Researcher: The target is a BppU N-terminal domain-containing protein from Negativicutes: MLRVKNNEIYLTRGDTASFTLDIVDDTRAKYEITDEDQILFTVKRSTSDTAVILQKAVVDKTITIKPAETADLPYGTYYYDVQLSRPDGFVATVITPSPFTICEEVTF

The starting minibinder is: SSFSFYYEEDGNYLLFEDDNGVRVTEYDDDRVDVYPSEDADPIRLYAGESVNVYLPESDEWLFVSISEDGRYTYVILQSGNSVAIIIRLRR

The two are predicted to dock like this:
């Protein structure tokens, strides 16, 4: 199960999750993400932690979190952000640190 | 199905539109209108405001939020285990 509410992500451990991301700037032109741009999805235990739990680069406006990437994570709340970096040195945290919760599967 | 695109007409910027006439429109003064159906009156948002709308025809959730500083508009569509996120960055 993947659930997103108010930028808060809930993911059942071991499930596949897919995200698409489209970033548009304020010049009213749709920003075309190129292979020279970098968008990173980064998960840490806490915002002050230096250790990265999970990091994915966005490719073709998509990231996929695979079952093996969460299978060994303890259940609980982690934190993620999304950062855009451009070759000209522009950097923006386009999603500021938000909860990323690994849930156990609940039998139904 | 759902899609997003940008066009510039009468000062409007279309952040999201689907086949059912649901749309999210941004205006030059950074207000955002959320139309939950083709002919519905919009839900108008300003900086720091948000709305979460259930779309029964597609069984999807649409979340629209403007950050407190107005720098970001988020349009998030959740459909099962897939999430589409549109992020408008204002300089």

How does it sit?

Modeller: All structures and binding effects here are computed, not observed. The binder's last strand pairs backbones with target Ser18 through Asp26. Its Val83, Ile85, Ile87 and Leu89 face hydrophobic target residues, including Phe19, Leu21, Ile95 and Phe90. On the neighbouring binder strand, Tyr72, Tyr74 and Gln78 hydrogen-bond to the target's backbone.

Researcher: Binder Ile85 touches target Leu21. Does Ile85→Trp enhance predicted binding?

Modeller: No, predicted binding is unaltered, so the starting design remains the parent, the best so far. The ring also reaches target Val4, Ile9, Phe19, Tyr80 and Ile95, but extra contact alone brings no gain.

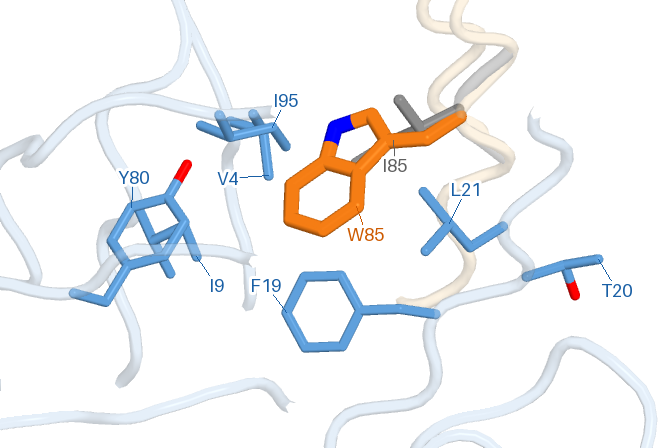
Ile85→Trp near target Phe19, Leu21 and Ile95, with the old side chain gray, the new one orange and target residues blue. Throughout, dashed lines are the polar contacts of just the one model drawn; the description keeps to bonds found in a majority of the models.

Researcher: Binder Ala84 grazes target Thr20. Does Ala84→Ser lose modelled affinity?

Modeller: No, modelled affinity is preserved. Serine also only grazes Thr20, and the parent stays.

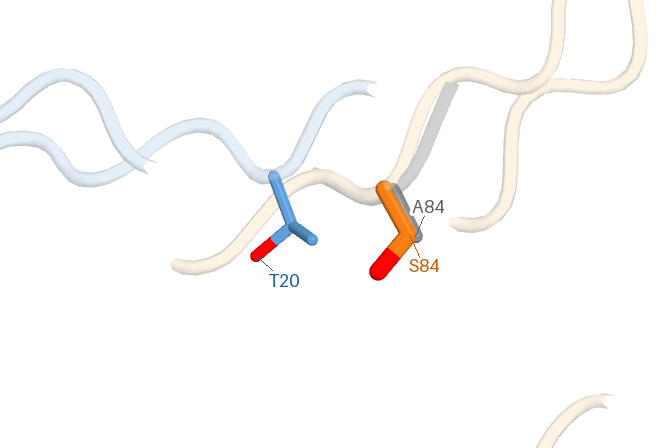
Ala84→Ser beside target Thr20.

Researcher: Binder Gln78 hydrogen-bonds to the backbone of target Leu2 and Val4, and Asn81 to that of Leu2, Thr16 and Ser18. Is binding predicted to survive Gln78→Glu with Asn81→Ile intact?

Modeller: No, it is predicted to weaken, and the binder's placement becomes uncertain. Both side chains lose their hydrogen-bond donors, which may matter, though neither change is isolated.

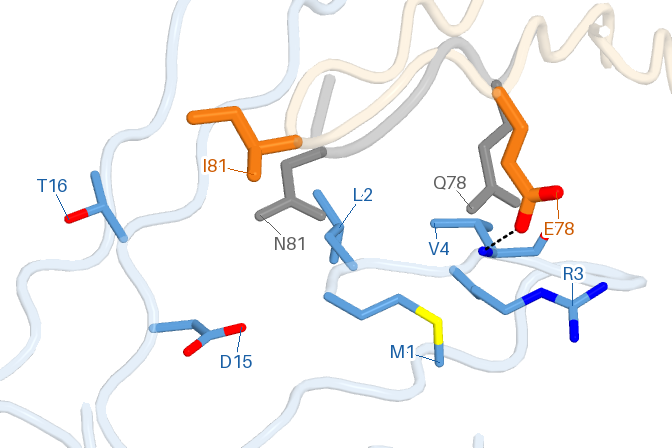
Gln78→Glu and Asn81→Ile near target Leu2, Val4 and Thr16.

Researcher: Binder Asn81 also rests against target Met1 and Leu2. Is the design expected to bind worse than the parent after Asn81→Gln?

Modeller: No, it is expected to bind about the same. Glutamine keeps only the bond to Leu2's backbone, so asparagine's other contacts seem dispensable.

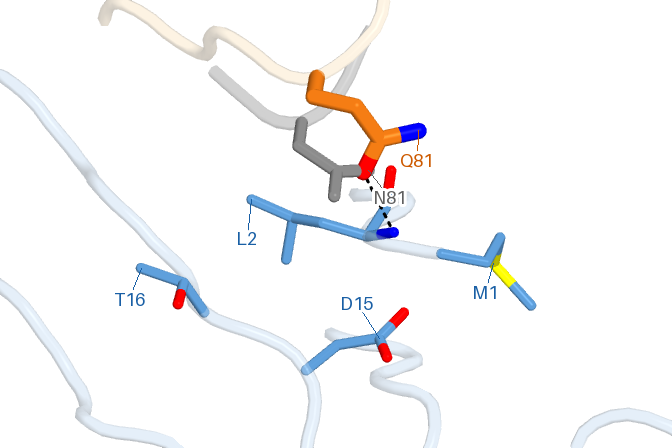
Asn81→Gln near target Met1, Leu2 and Thr16.

Researcher: Binder Asp28 forms a salt bridge with target Arg28, and binder Val83 touches target Leu2, Val4 and Phe19. Does Asp28→Ala with Val83→Ala enhance computed binding?

Modeller: No, computed binding is unaltered, and neither is kept. The bridge disappears, while Ala83 retains its backbone pairing and Phe19 contact. Neither original side chain looks essential, although opposing effects could cancel.

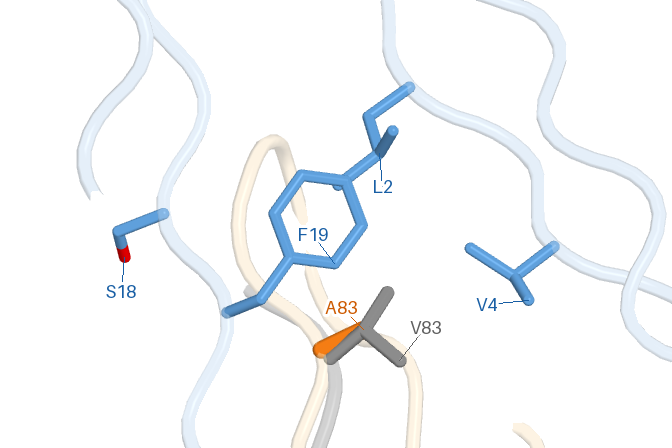
Val83→Ala near target Leu2, Val4 and Phe19.

Researcher: Binder Tyr6 contacts target Arg28 and Ala29, while binder Ile85 meets target Leu21. Does Tyr6→Phe with Ile85→Arg lose predicted affinity?

Modeller: Yes, predicted affinity falls sharply, with no reliable placement. A charge among hydrophobic target residues is the likely cause, but Tyr6's lost hydroxyl could contribute.

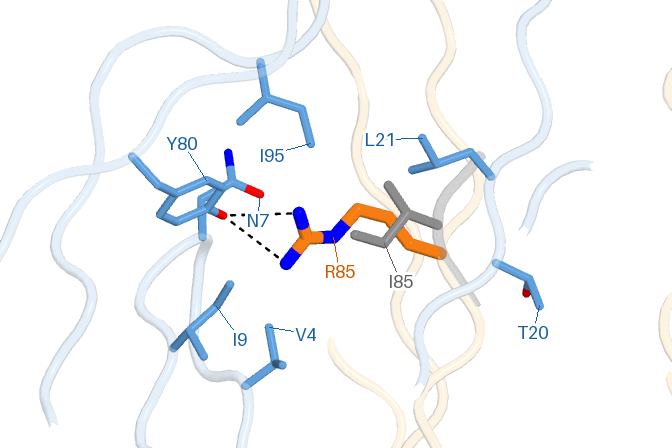
Ile85→Arg near target Ile9, Leu21 and Ile95.

Researcher: Binder Ile87 nestles against target Leu21, Ile23, Val94 and Ile95. Does modelled binding survive Ile87→Arg, together with Asn81→Ser in the loop by target Leu2?

Modeller: No, modelled binding weakens greatly, and the arrangement is unresolved. Arginine probably suits that greasy patch poorly, though the serine's share is unknown.

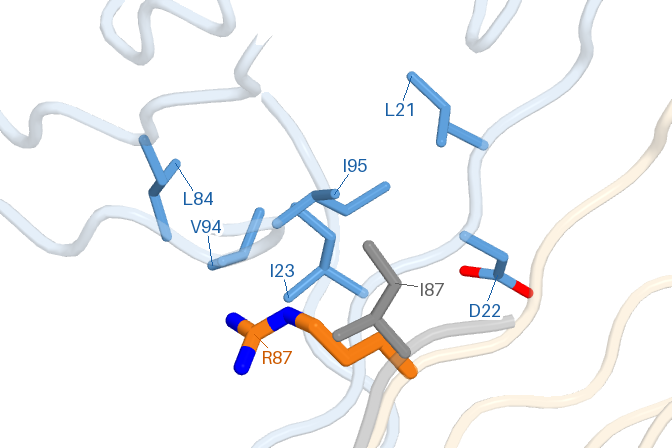
Ile87→Arg laid onto the parent's pose, near target Leu21, Ile23, Val94 and Ile95.

Researcher: Binder Ala84 skims target Thr20, and binder Leu89 leans on target Phe90. Do Ala84→Arg and Leu89→Arg make a worse binder in the prediction?

Modeller: Yes, it is predicted to bind far worse, without a dependable pose. Putting a charge beside Phe90 may be responsible, but this step cannot separate the arginines.

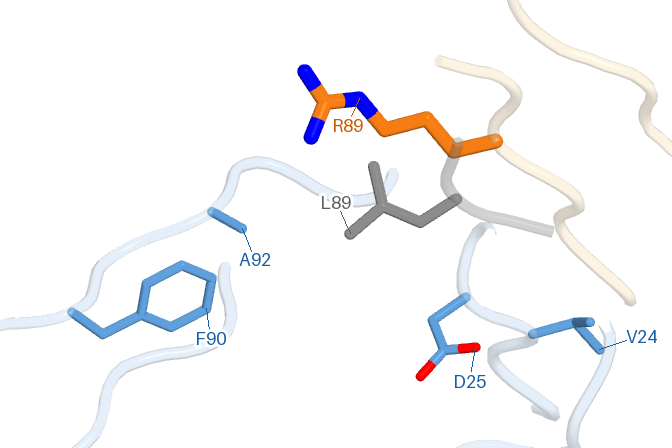
Leu89→Arg near target Val24 and Phe90.

Researcher: Does Val83→Ile, where valine meets target Leu2, Val4 and Phe19, enhance predicted binding?

Modeller: No, it reduces predicted binding and leaves the contacts uncertain. Since alanine appears tolerated here, room for a larger branched residue may be lacking.

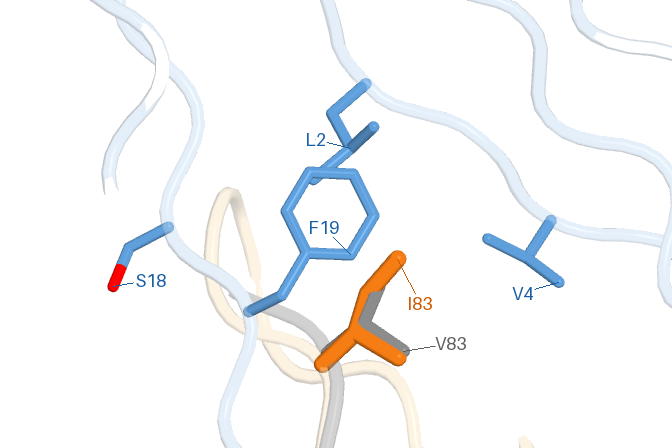
Val83→Ile near target Leu2, Val4 and Phe19.

Researcher: Binder Val83 and Ile85 lie against target Phe19 and Leu21, respectively. Does combining Val83→Ala with Ile85→Trp lose computed affinity?

Modeller: No, computed affinity rises greatly, and this becomes the parent. Trp85 contacts target Val4, Ile9, Phe19, Leu21 and Ile95 and hydrogen-bonds to target Asn7. Ala83 touches target Val4 and Phe19, and both positions keep their backbone pairing. Neither change helps in its earlier step, so the smaller neighbour plausibly lets the ring settle better.

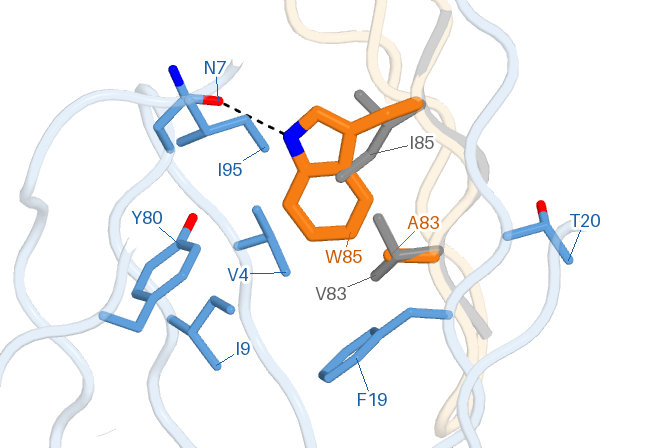
Val83→Ala and Ile85→Trp near target Val4, Asn7, Phe19 and Ile95.

Researcher: Binder Phe5 touches target Val24 and Lys30, and binder Ser82 brushes target Leu2 and Ser18. Is binding expected to survive Phe5→Arg with Ser82→Gln?

Modeller: Yes, it is expected to stay intact, and the parent stands. Arg5 forms a salt bridge with target Asp22 but nears the like charge of target Lys61, perhaps an even trade. Gln82 remains peripheral.

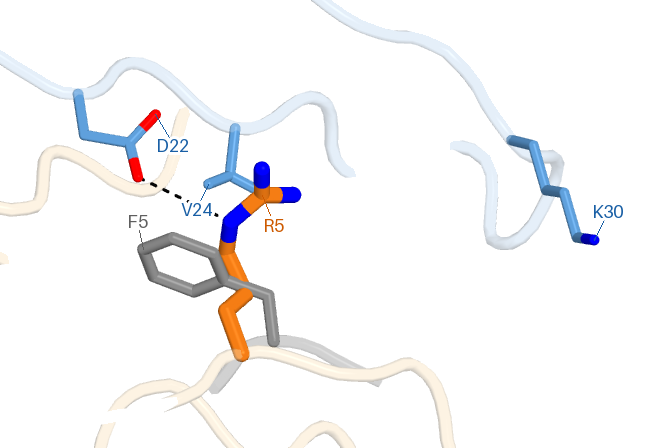
Phe5→Arg near target Asp22, Val24 and Lys30.

Researcher: Binder Asn52 hardly reaches target Arg3 and Lys5, while binder Trp85 fills the hydrophobic site. Is modelled binding worse than the parent's after Asn52→Phe with Trp85→Asp?

Modeller: Yes, modelled binding is far worse, with no trustworthy placement. Swapping the large ring for a carboxylate probably costs both packing and hydration, though Phe52 may contribute.

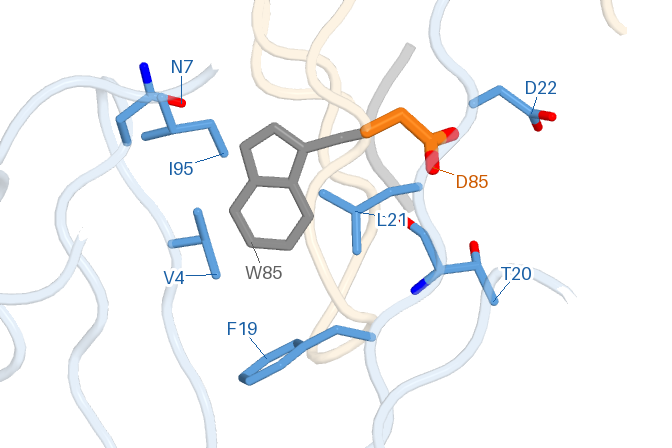
Trp85→Asp laid onto the parent's pose, near target Asn7, Phe19, Leu21 and Ile95.

Researcher: Binder Gly80 grazes target Leu2, and binder Ile87 contacts target Ile23, Val94 and Ile95. Does Gly80→Pro with Ile87→Ala enhance predicted binding?

Modeller: No, it greatly reduces predicted binding, and the pose is uncertain. Alanine may leave a cavity, proline may distort the loop, or both.

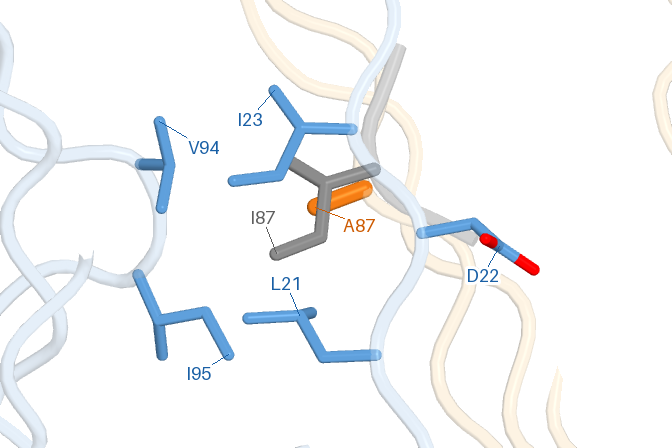
Ile87→Ala near target Ile23, Val94 and Ile95.

Researcher: Binder Ala84 still just skims target Thr20. Does Ala84→His lose modelled affinity?

Modeller: No, it gains modelled affinity and is carried forward. Histidine lies against Thr20 and hydrogen-bonds to target Asp22, which binder Phe3 now touches too. It apparently has the reach that serine lacks, although serine's step has a different parent.

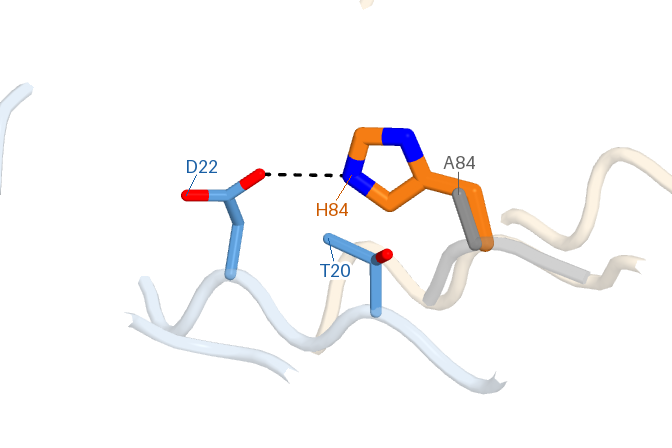
Ala84→His beside target Thr20 and Asp22.

Researcher: Binder Ile86 only brushes target Asp22 and Val24. Does computed binding survive Ile86→Ser intact?

Modeller: No, computed binding weakens. Serine still brushes Asp22, so direct contacts explain little. Binder Phe3 and Phe5 lose contact with target Asp22 and Lys30, respectively, suggesting that isoleucine supports nearby packing.

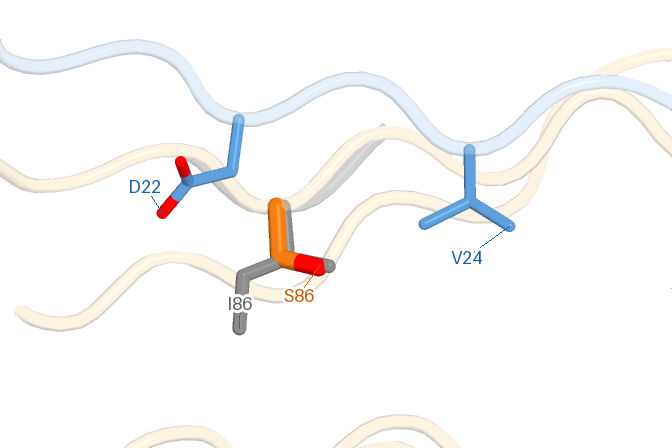
Ile86→Ser beside target Asp22 and Val24.

Researcher: Binder Phe3 touches target Asp22, and binder Leu89 now meets target Ile23 and Val94. Do Phe3→Tyr and Leu89→Met give a worse predicted binder?

Modeller: No, it is predicted to bind about the same, so the parent stays. Tyr3 makes no lasting contact, while Met89 meets target Phe90 and pairs backbones with target Val24 and Asp26. Another hydrophobic residue seems acceptable there.

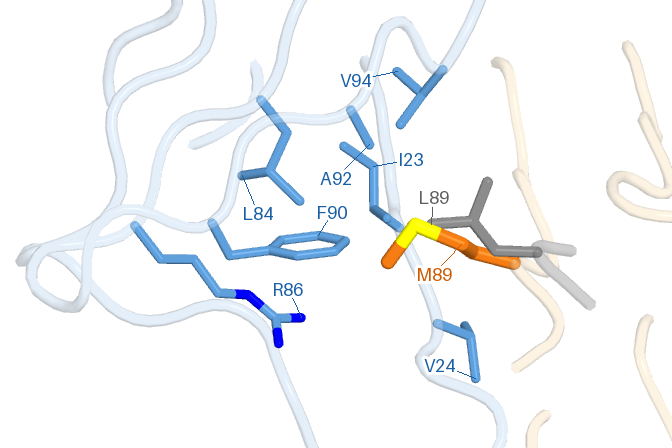
Leu89→Met near target Ile23, Phe90 and Val94.

Researcher: Binder Tyr74 touches target Asn7 and Ile95 and hydrogen-bonds to target Val94's backbone. Binder Arg91 rests on target Asp26. Does Tyr74→His with Arg91→Lys enhance predicted binding?

Modeller: No, predicted binding drops steeply. Lys91 still meets Asp26, and His74 keeps Val94 and Ile95 but loses Asn7. The smaller ring may enclose binder Trp85 less well, but the changes are not separated, and the contacts hardly explain so large a loss.

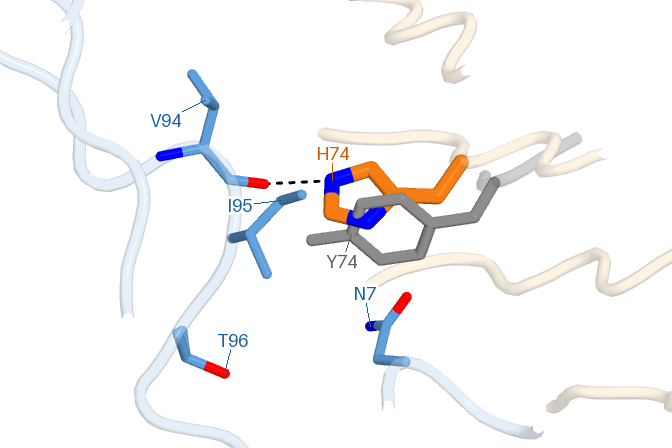
Tyr74→His near target Asn7, Val94 and Ile95.

Researcher: Which design is best overall?

Modeller: The one carrying Val83→Ala, Ala84→His and Ile85→Trp, which has a confidently modelled interface and is predicted to bind far better than the start: SSFSFYYEEDGNYLLFEDDNGVRVTEYDDDRVDVYPSEDADPIRLYAGESVNVYLPESDEWLFVSISEDGRYTYVILQSGNSAHWIIRLRR

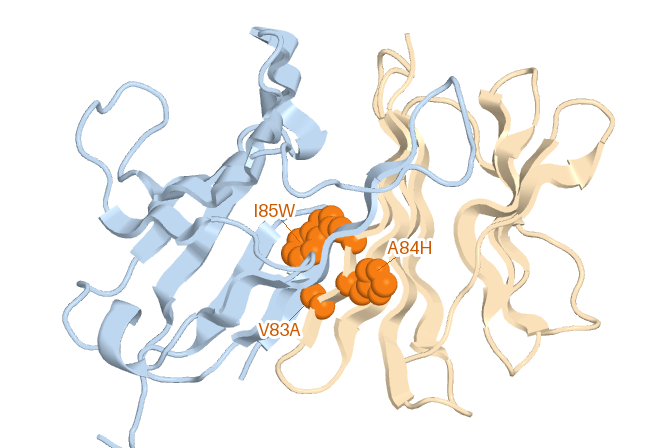
The final complex, with the target pale blue, the binder pale orange and the side chains from Val83→Ala, Ala84→His and Ile85→Trp as orange spheres.

Researcher: What does this target want from a binder?

Modeller: The predictions favor a strand paired along the target's edge from Ser18 to Val24. They favor tryptophan at binder position 85 together with a small alanine at 83, and histidine at 84 to reach target Thr20 and Asp22. They support keeping isoleucine at 86 and, on evidence from paired changes, isoleucine at 87, leucine or methionine at 89, and binder Tyr74 and Gln78 bonded to the target's backbone.

They argue against isoleucine at 83 and serine at 86. Less directly, they warn against shrinking 87 or placing charges at 85, 87 or 89, where the strand faces the target's hydrophobic surface.